The starting design is a 64-residue minibinder that lays its first strand alongside a strand of the target, an aminoacyl-tRNA deacylase from Mammaliicoccus lentus.

Target sequence: MDVKEKQLQKFLKLRNIPAEHYIFDQSCHSVQEAAKTVNATPEDVVKNICMIGPSNELIIAIVSGNDRASTKRVGKILDIERPRLAKENEILEKSGFPMGGVPSFGFEATFLVDNKLIDKGYIYTGGGSEKSLVKIQIENLLELNQAYVSRIRK

Starting design: MNIVERLLAEGAKLLHYLIIYSSGKTLFVVFYKDKDGKLRDATVEVTKEEAERLAEQVEEVRRR

Here is the predicted structure of the unmutated complex.
């Protein structure tokens, strides 16, 4: 088991939040591939879009796999200059997770959850590596990450 | 007697769980306070269907 996958399990243990951790034999390289692997629709697999704010802060915009995140809307919601997409090395350095394995919780960042996700019950998010996912209730995710909830999808 | 029933019989207070699916195996991890109030966890290999049932049992017990 990957060290980052174990770190997420420890975080969940410390927060008393139930979840399901899926660890695959092969990497998932897309939302469509991840959804197929867990027998879910792409709408229920979220993307964690990593952005950098004007103060060099890490911002995570969480949207359905079928949607794109709007840097403009994120900037307006946070009342900051429009953030930019983070580079791969910035994601690893600031979140501690590799790109493709970034979860929606378990590290220091400003989190935003697209309001479309609030009614889904469960979602699948990054599980710490390219070969893992976490299935979690949306209400429990919001408790873990204290996200702003608004329309952040394009 | 499944792990949840055994822990309850021993006087544990169930806190939450984690289900791990890896390499065709299903692990059910339960987090609890033992009868002395000490934080513990236990892991059992089960089927997916059993893990779902155990999760429901933990949630049911936590609600009371």
């Amino acid at each position: 088991m990957d060290v980052k996958e174990k770190q997420l399990q420890k975080f969940l243990k410390l927060r008393n939040i139930p979840a399901e951790h899926y660890i695959f034999d092969q990497s998932c390289h897309s939302v469509q591939e991840a959804a197929k692997t867990v027998n879910a629709t792409p709408e229920d697999v979220v993307k964690n879009i990593c952005m950098i704010g004007p103060s060099n802060e890490l911002i995570i915009a969480i949207v359905s796999g079928n949607d794109r995140a709007s840097t403009k809307r994120v900037g307006k919601i946070l009342d900051i200059e429009r953030p930019r997409l983070a580079k791969e090395n910035e994601i690893l350095e600031k979140s501690g997770f590799p790109m493709g394995g970034v979860p929606s919780f378990g590290f220091e960042a400003t989190f935003l959850v697209d309001n479309k996700l609030i009614d889904k019950g469960y979602i699948y998010t990054g599980g710490g590596s390219e070969k893992s996912l976490v299935k979690i209730q949306i209400e429990n995710l919001l408790e873990l990450n204290q996200a702003y909830v608004s329309r952040i999808r394009k | 007697m499944n792990i949840v029933e055994r822990l309850l019989a021993e006087g544990a207070k169930l806190l939450h769980y984690l289900i791990i699916y890896s390499s065709g195996k299903t692990l059910f991890v339960v987090f609890y306070k033992d009868k002395d109030g000490k934080l513990r966890d236990a892991t059992v290999e089960v089927t997916k269907e059993e893990a779902e049932r155990l999760a429901e049992q933990v949630e049911e017990v936590r609600r009371r």

Binder I19 and Y21 make backbone hydrogen bonds with target A19, H21 and I23, while other binder side chains reach a target helix at Q9 and K13. All structures and mutation effects here come from computer prediction, not measurement. Every mutation is in the binder.

## Y21R

Y21, on the first strand, hydrogen-bonds to target E20 and packs against E20 and Y22. Is this binder improved by Y21R?

It appears not; predicted binding worsens. Arginine forms a salt bridge with target E20 but no longer packs against it, suggesting that charge cannot replace the ring's fit.

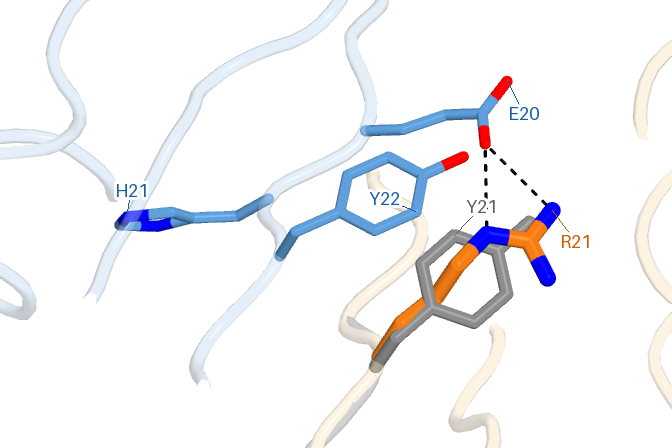
Y21R beside target E20, H21 and Y22, with the old side chain gray, the new one orange and target residues blue. Throughout, dashed lines are the polar contacts of just the one model drawn; the text goes by what most predictions agree on, which may be fewer bonds.

## S22T

S22, next along the strand, grazes target I23. How does S22T change affinity for the target?

It probably leaves it unchanged. Threonine's extra methyl adds no real contact, and binder I20 loses its packing on target Q9 without evident cost.

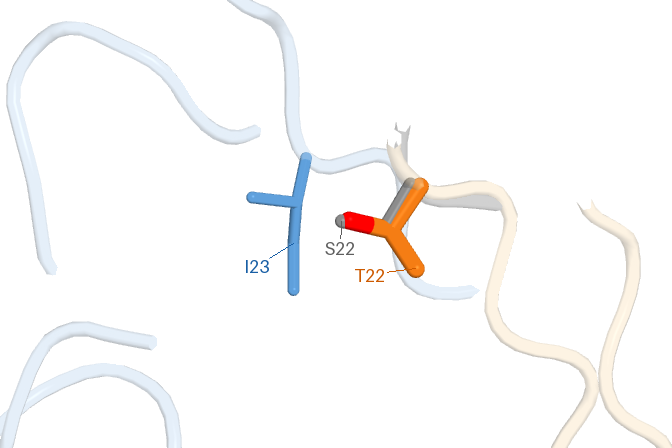
S22T near target I23.

## S23G/F31Y

Loop residue S23 brushes target I23 and D25, while F31, on the second strand, rests against target K13. Is the S23G/F31Y variant worth pursuing for binding?

Yes, it is predicted to bind better and becomes the working design. Both positions keep their contacts, leaving the gain unexplained, and neither mutation can be credited alone.

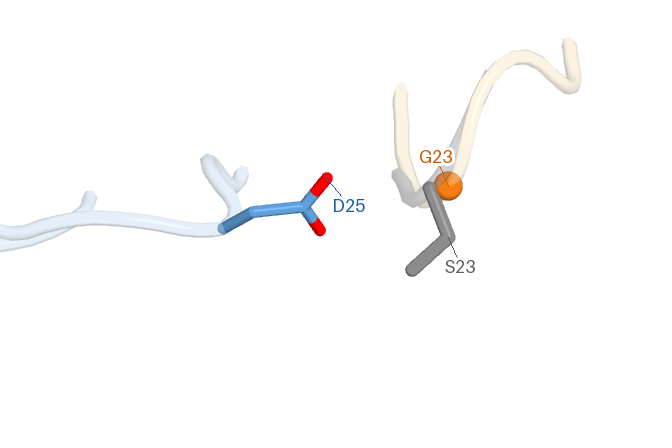
S23G near target D25.

## Y21I

Y21 still lies against target E20 and Y22, hydrogen-bonding to the former. What is the binding consequence of Y21I?

Greatly reduced binding is predicted. Isoleucine keeps the backbone pairing and touches target Y22, but seems too short to reach E20. Binder H16 also loses contact with target I17.

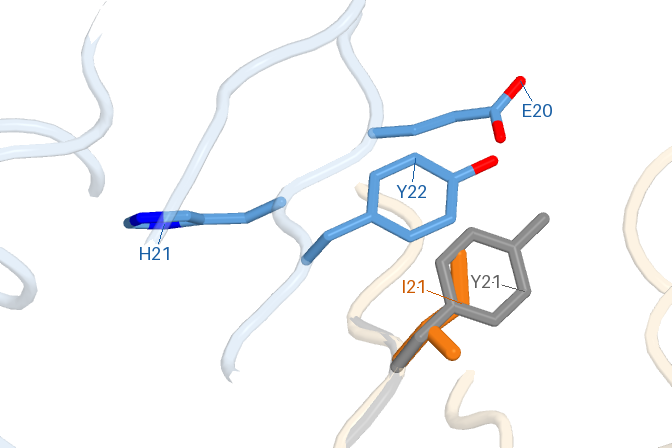
Y21I with target E20, H21 and Y22.

## L18N

L18, on the first strand, nestles against target Q9 and A19. Does L18N compromise recognition of the target?

Yes, predicted recognition suffers badly, and the model cannot place the binder reliably. A polar amide is probably a poor substitute for leucine's hydrophobic packing.

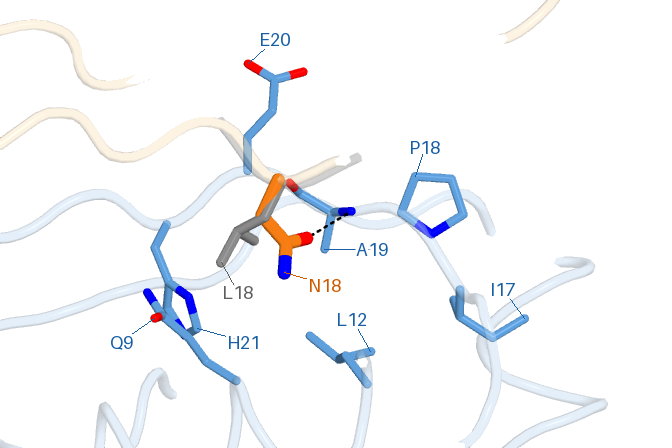
L18N among target Q9, L12 and I17 through H21.

## I19F

I19 pairs its backbone with target A19 and H21 and leans on E20. Is binding better after I19F, or not?

It is predicted to be far worse, with no dependable binding arrangement. Isoleucine's branched shape suits strands, and a bulkier ring may disturb the pairing.

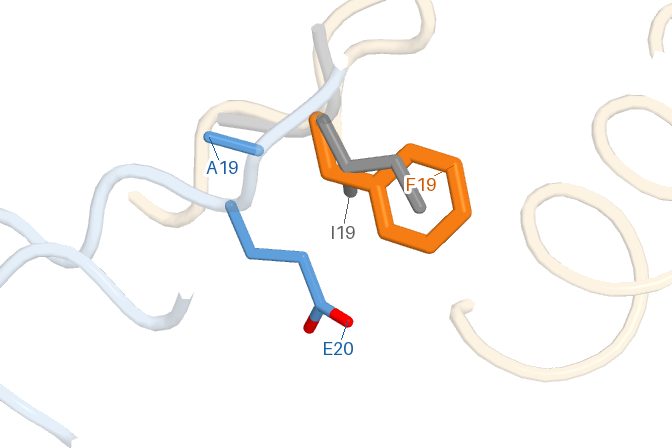
I19F beside target A19 and E20.

## L18R/Y21E

L18 contacts target Q9 and A19, and Y21 contacts target E20 and Y22. Is this binder improved by L18R/Y21E?

It appears not; predicted binding falls sharply and the placement becomes uncertain. Arginine brings charge to a packing site, and glutamate may repel target E20, but their effects cannot be separated.

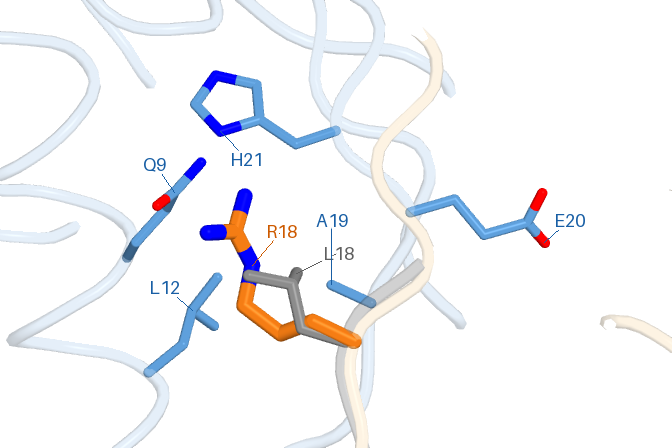
L18R, with the variant laid onto the earlier design's pose, near target Q9, L12, A19, E20 and H21.

## I20F/R62G

In the working design, first-strand I20 only skims target M1, Q9, H21 and I23, and loop residue R62 skims target N16 and P18. How does I20F/R62G change affinity?

It probably lowers it greatly, and no convincing complex emerges. Such light contacts do not explain the loss; crowding by phenylalanine or loosening by glycine might.

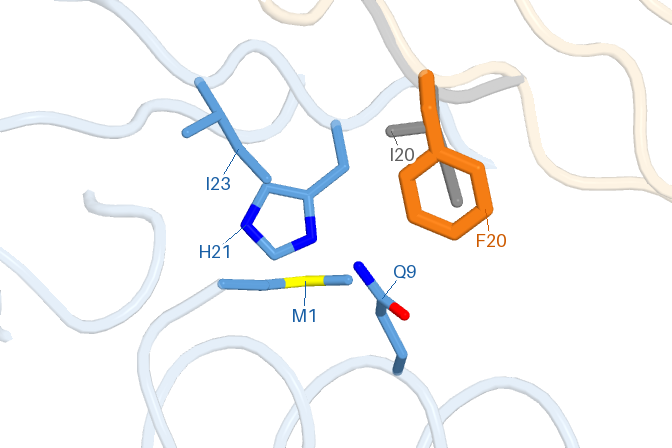
I20F among target M1, Q9, H21 and I23.

## H16M/Y21E

H16, on the first strand, hydrogen-bonds to the backbone of target K13 and touches K13, N16 and I17. Y21 hydrogen-bonds to target E20. Is the H16M/Y21E variant worth pursuing for binding?

No, it is expected to bind far worse, and its position on the target is unclear. Y21E, shared with an earlier variant that fared similarly, is a suspect, though neither mutation is tested alone.

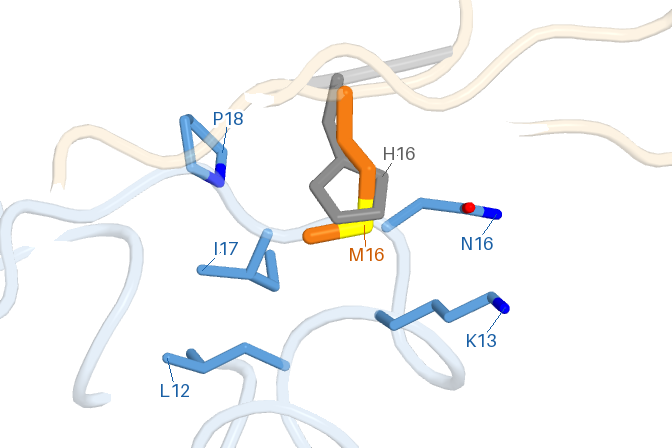
H16M, with the variant laid onto the earlier design's pose, near target L12, K13, N16, I17 and P18.

## Y21F

Y21 offers target E20 both a ring and a hydroxyl. What is the binding consequence of Y21F?

Reduced binding is predicted. Phenylalanine preserves the backbone pairing and the packing on target E20 and Y22, so the lost hydrogen bond to E20 is the likely cost.

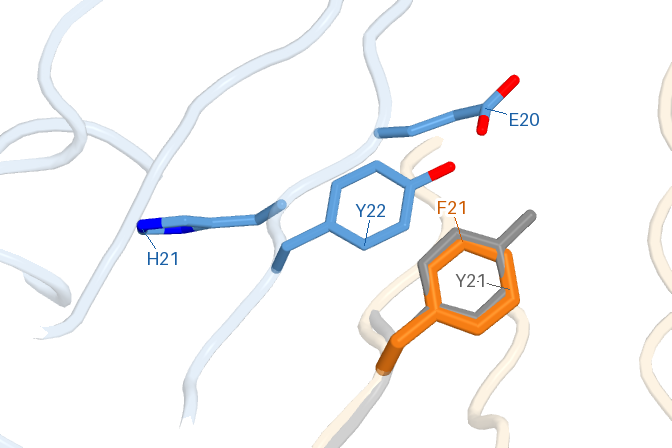
Y21F against target E20, H21 and Y22.

## D41L

D41, on the third strand, forms a salt bridge with target K13. Does D41L compromise recognition of the target?

Yes, severely, according to the prediction. Leucine hardly reaches the lysine and cannot balance its charge, which suggests the salt bridge is an important anchor.

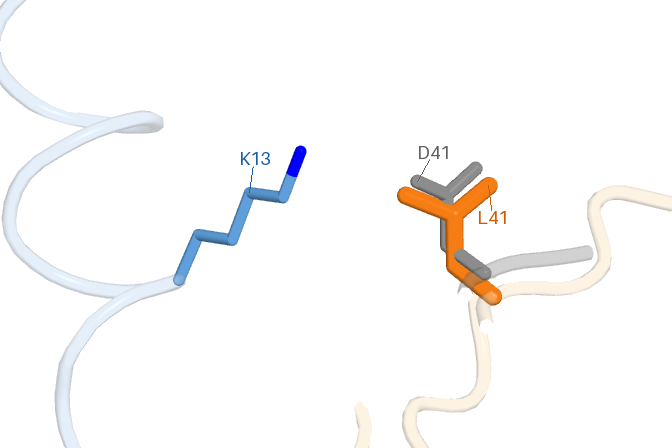
D41L near target K13.

## Y17W

Y17, on the first strand, sits against target P18. Is binding better after Y17W, or not?

Better, the model predicts, and Y17W joins the working design. Tryptophan spreads across target P18, A19 and E20. That broader packing presumably outweighs a new, potentially repulsive approach of binder E52 to target E20.

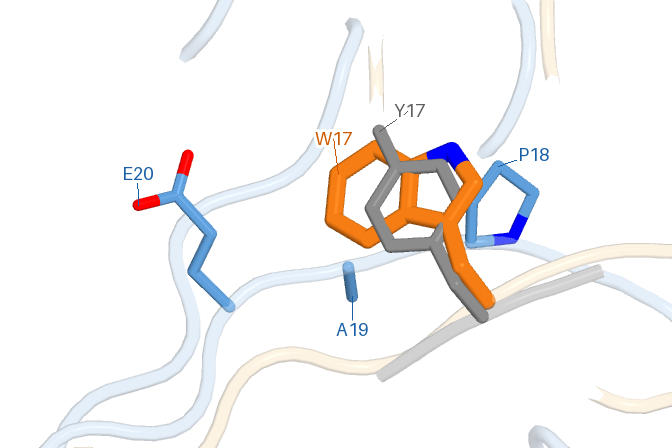
Y17W beside target P18, A19 and E20.

## S22K

S22 now packs against target I23. Is this binder improved by S22K?

It appears not; predicted binding barely changes, and serine stays. Lysine makes the same contact, so, as with threonine, side-chain identity seems to matter little here.

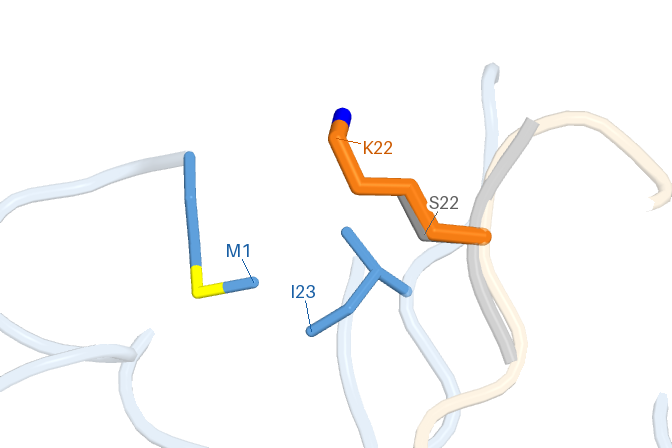
S22K near target M1 and I23.

## R62Q

R62, near the binder's end, lightly touches target P18. How does R62Q change affinity?

It probably leaves it unchanged, and arginine is kept. Glutamine makes no lasting target contact, implying that arginine contributes little at this stage.

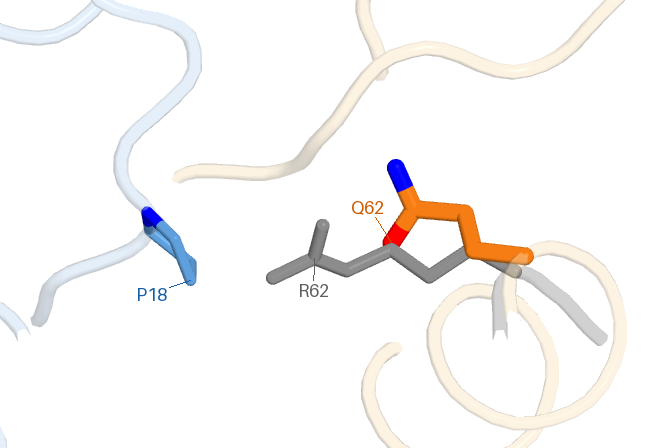
R62Q near target P18.

## Y21K

Y21 retains its hydrogen bond to target E20 and its packing on E20 and Y22. Is the Y21K variant worth pursuing for binding?

No, it is predicted to bind far worse. Lysine forms a salt bridge with target E20 and hydrogen-bonds to Y22, and binder E52 no longer sits close to E20. As with arginine, these apparent benefits seem unable to replace tyrosine's packing on E20.

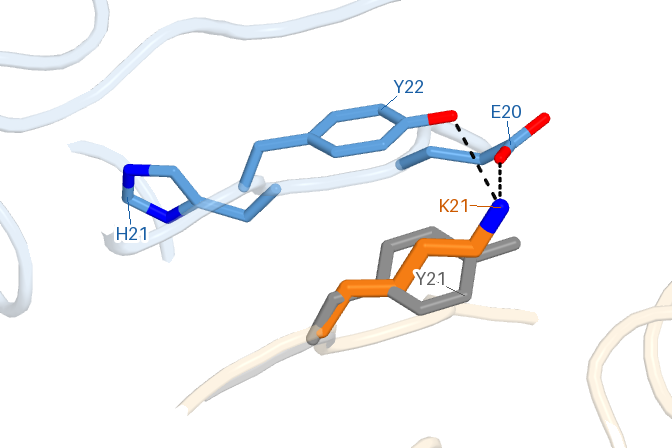
Y21K with target E20, H21 and Y22.

## H16S

H16 now touches target K13 and N16 and hydrogen-bonds to N16. What is the binding consequence of H16S?

Greatly enhanced binding is predicted, and H16S enters the working design. Serine packs only on target N16, while binder R62 settles against target P18. A smaller side chain may let this end of the interface seat more comfortably.

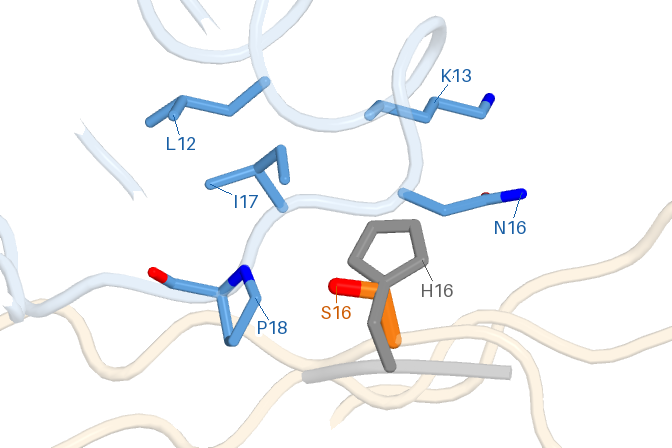
H16S among target L12, K13, N16, I17 and P18.

## S16E/Y31W

S16 touches target N16, and Y31 lies against target K13. Does S16E/Y31W compromise recognition of the target?

Yes, predicted recognition is much poorer. Glutamate adds contact with target P18, and tryptophan with target L12 and N16. However, binder R62 loses a hydrogen bond to the backbone of target N16, and binder S22 leaves target I23. The added bulk may shift the binder, though either mutation could be responsible.

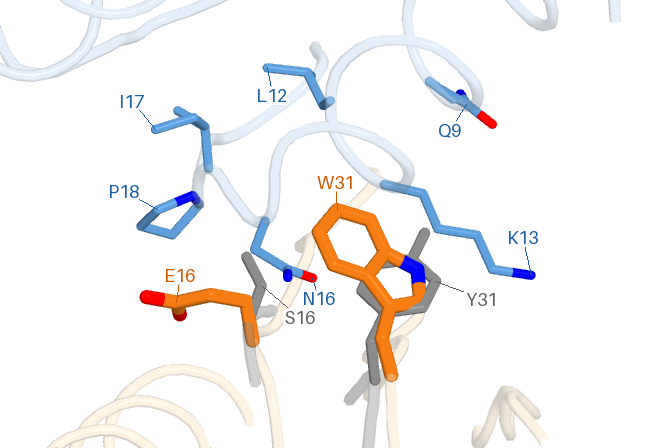
S16E/Y31W among target Q9, L12, K13, N16, I17 and P18.

## What the target wants

The best design carries H16S/Y17W/S23G/F31Y. It has a confidently modelled interface and is predicted to bind far better than the starting design.

Final design: MNIVERLLAEGAKLLSWLIIYSGGKTLFVVYYKDKDGKLRDATVEVTKEEAERLAEQVEEVRRR

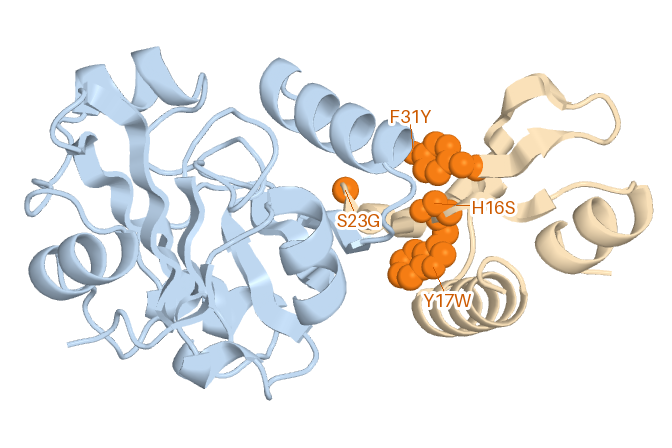
The final complex, with the target pale blue, the binder pale orange and side chains that differ from the start as orange spheres.

The predictions favor a binder strand paired through I19 and Y21 with the backbone of target A19, H21 and I23. Along it, they prefer a small serine at 16, a broad tryptophan at 17 over target P18 to E20, hydrophobic leucine at 18 against target Q9 and A19, and isoleucine at 19. Position 21 favors tyrosine, whose ring and hydroxyl both engage target E20. Target K13 is best met by the negative charge of binder D41, with Y31 packed alongside. Binder position 22 is tolerant, and the G23/Y31 pair is supported only as a pair.

The predictions argue against asparagine at binder position 18, phenylalanine at 19, losing the charge at 41, and replacing Y21, even to gain a salt bridge. Extra contacts alone do not ensure better predicted binding.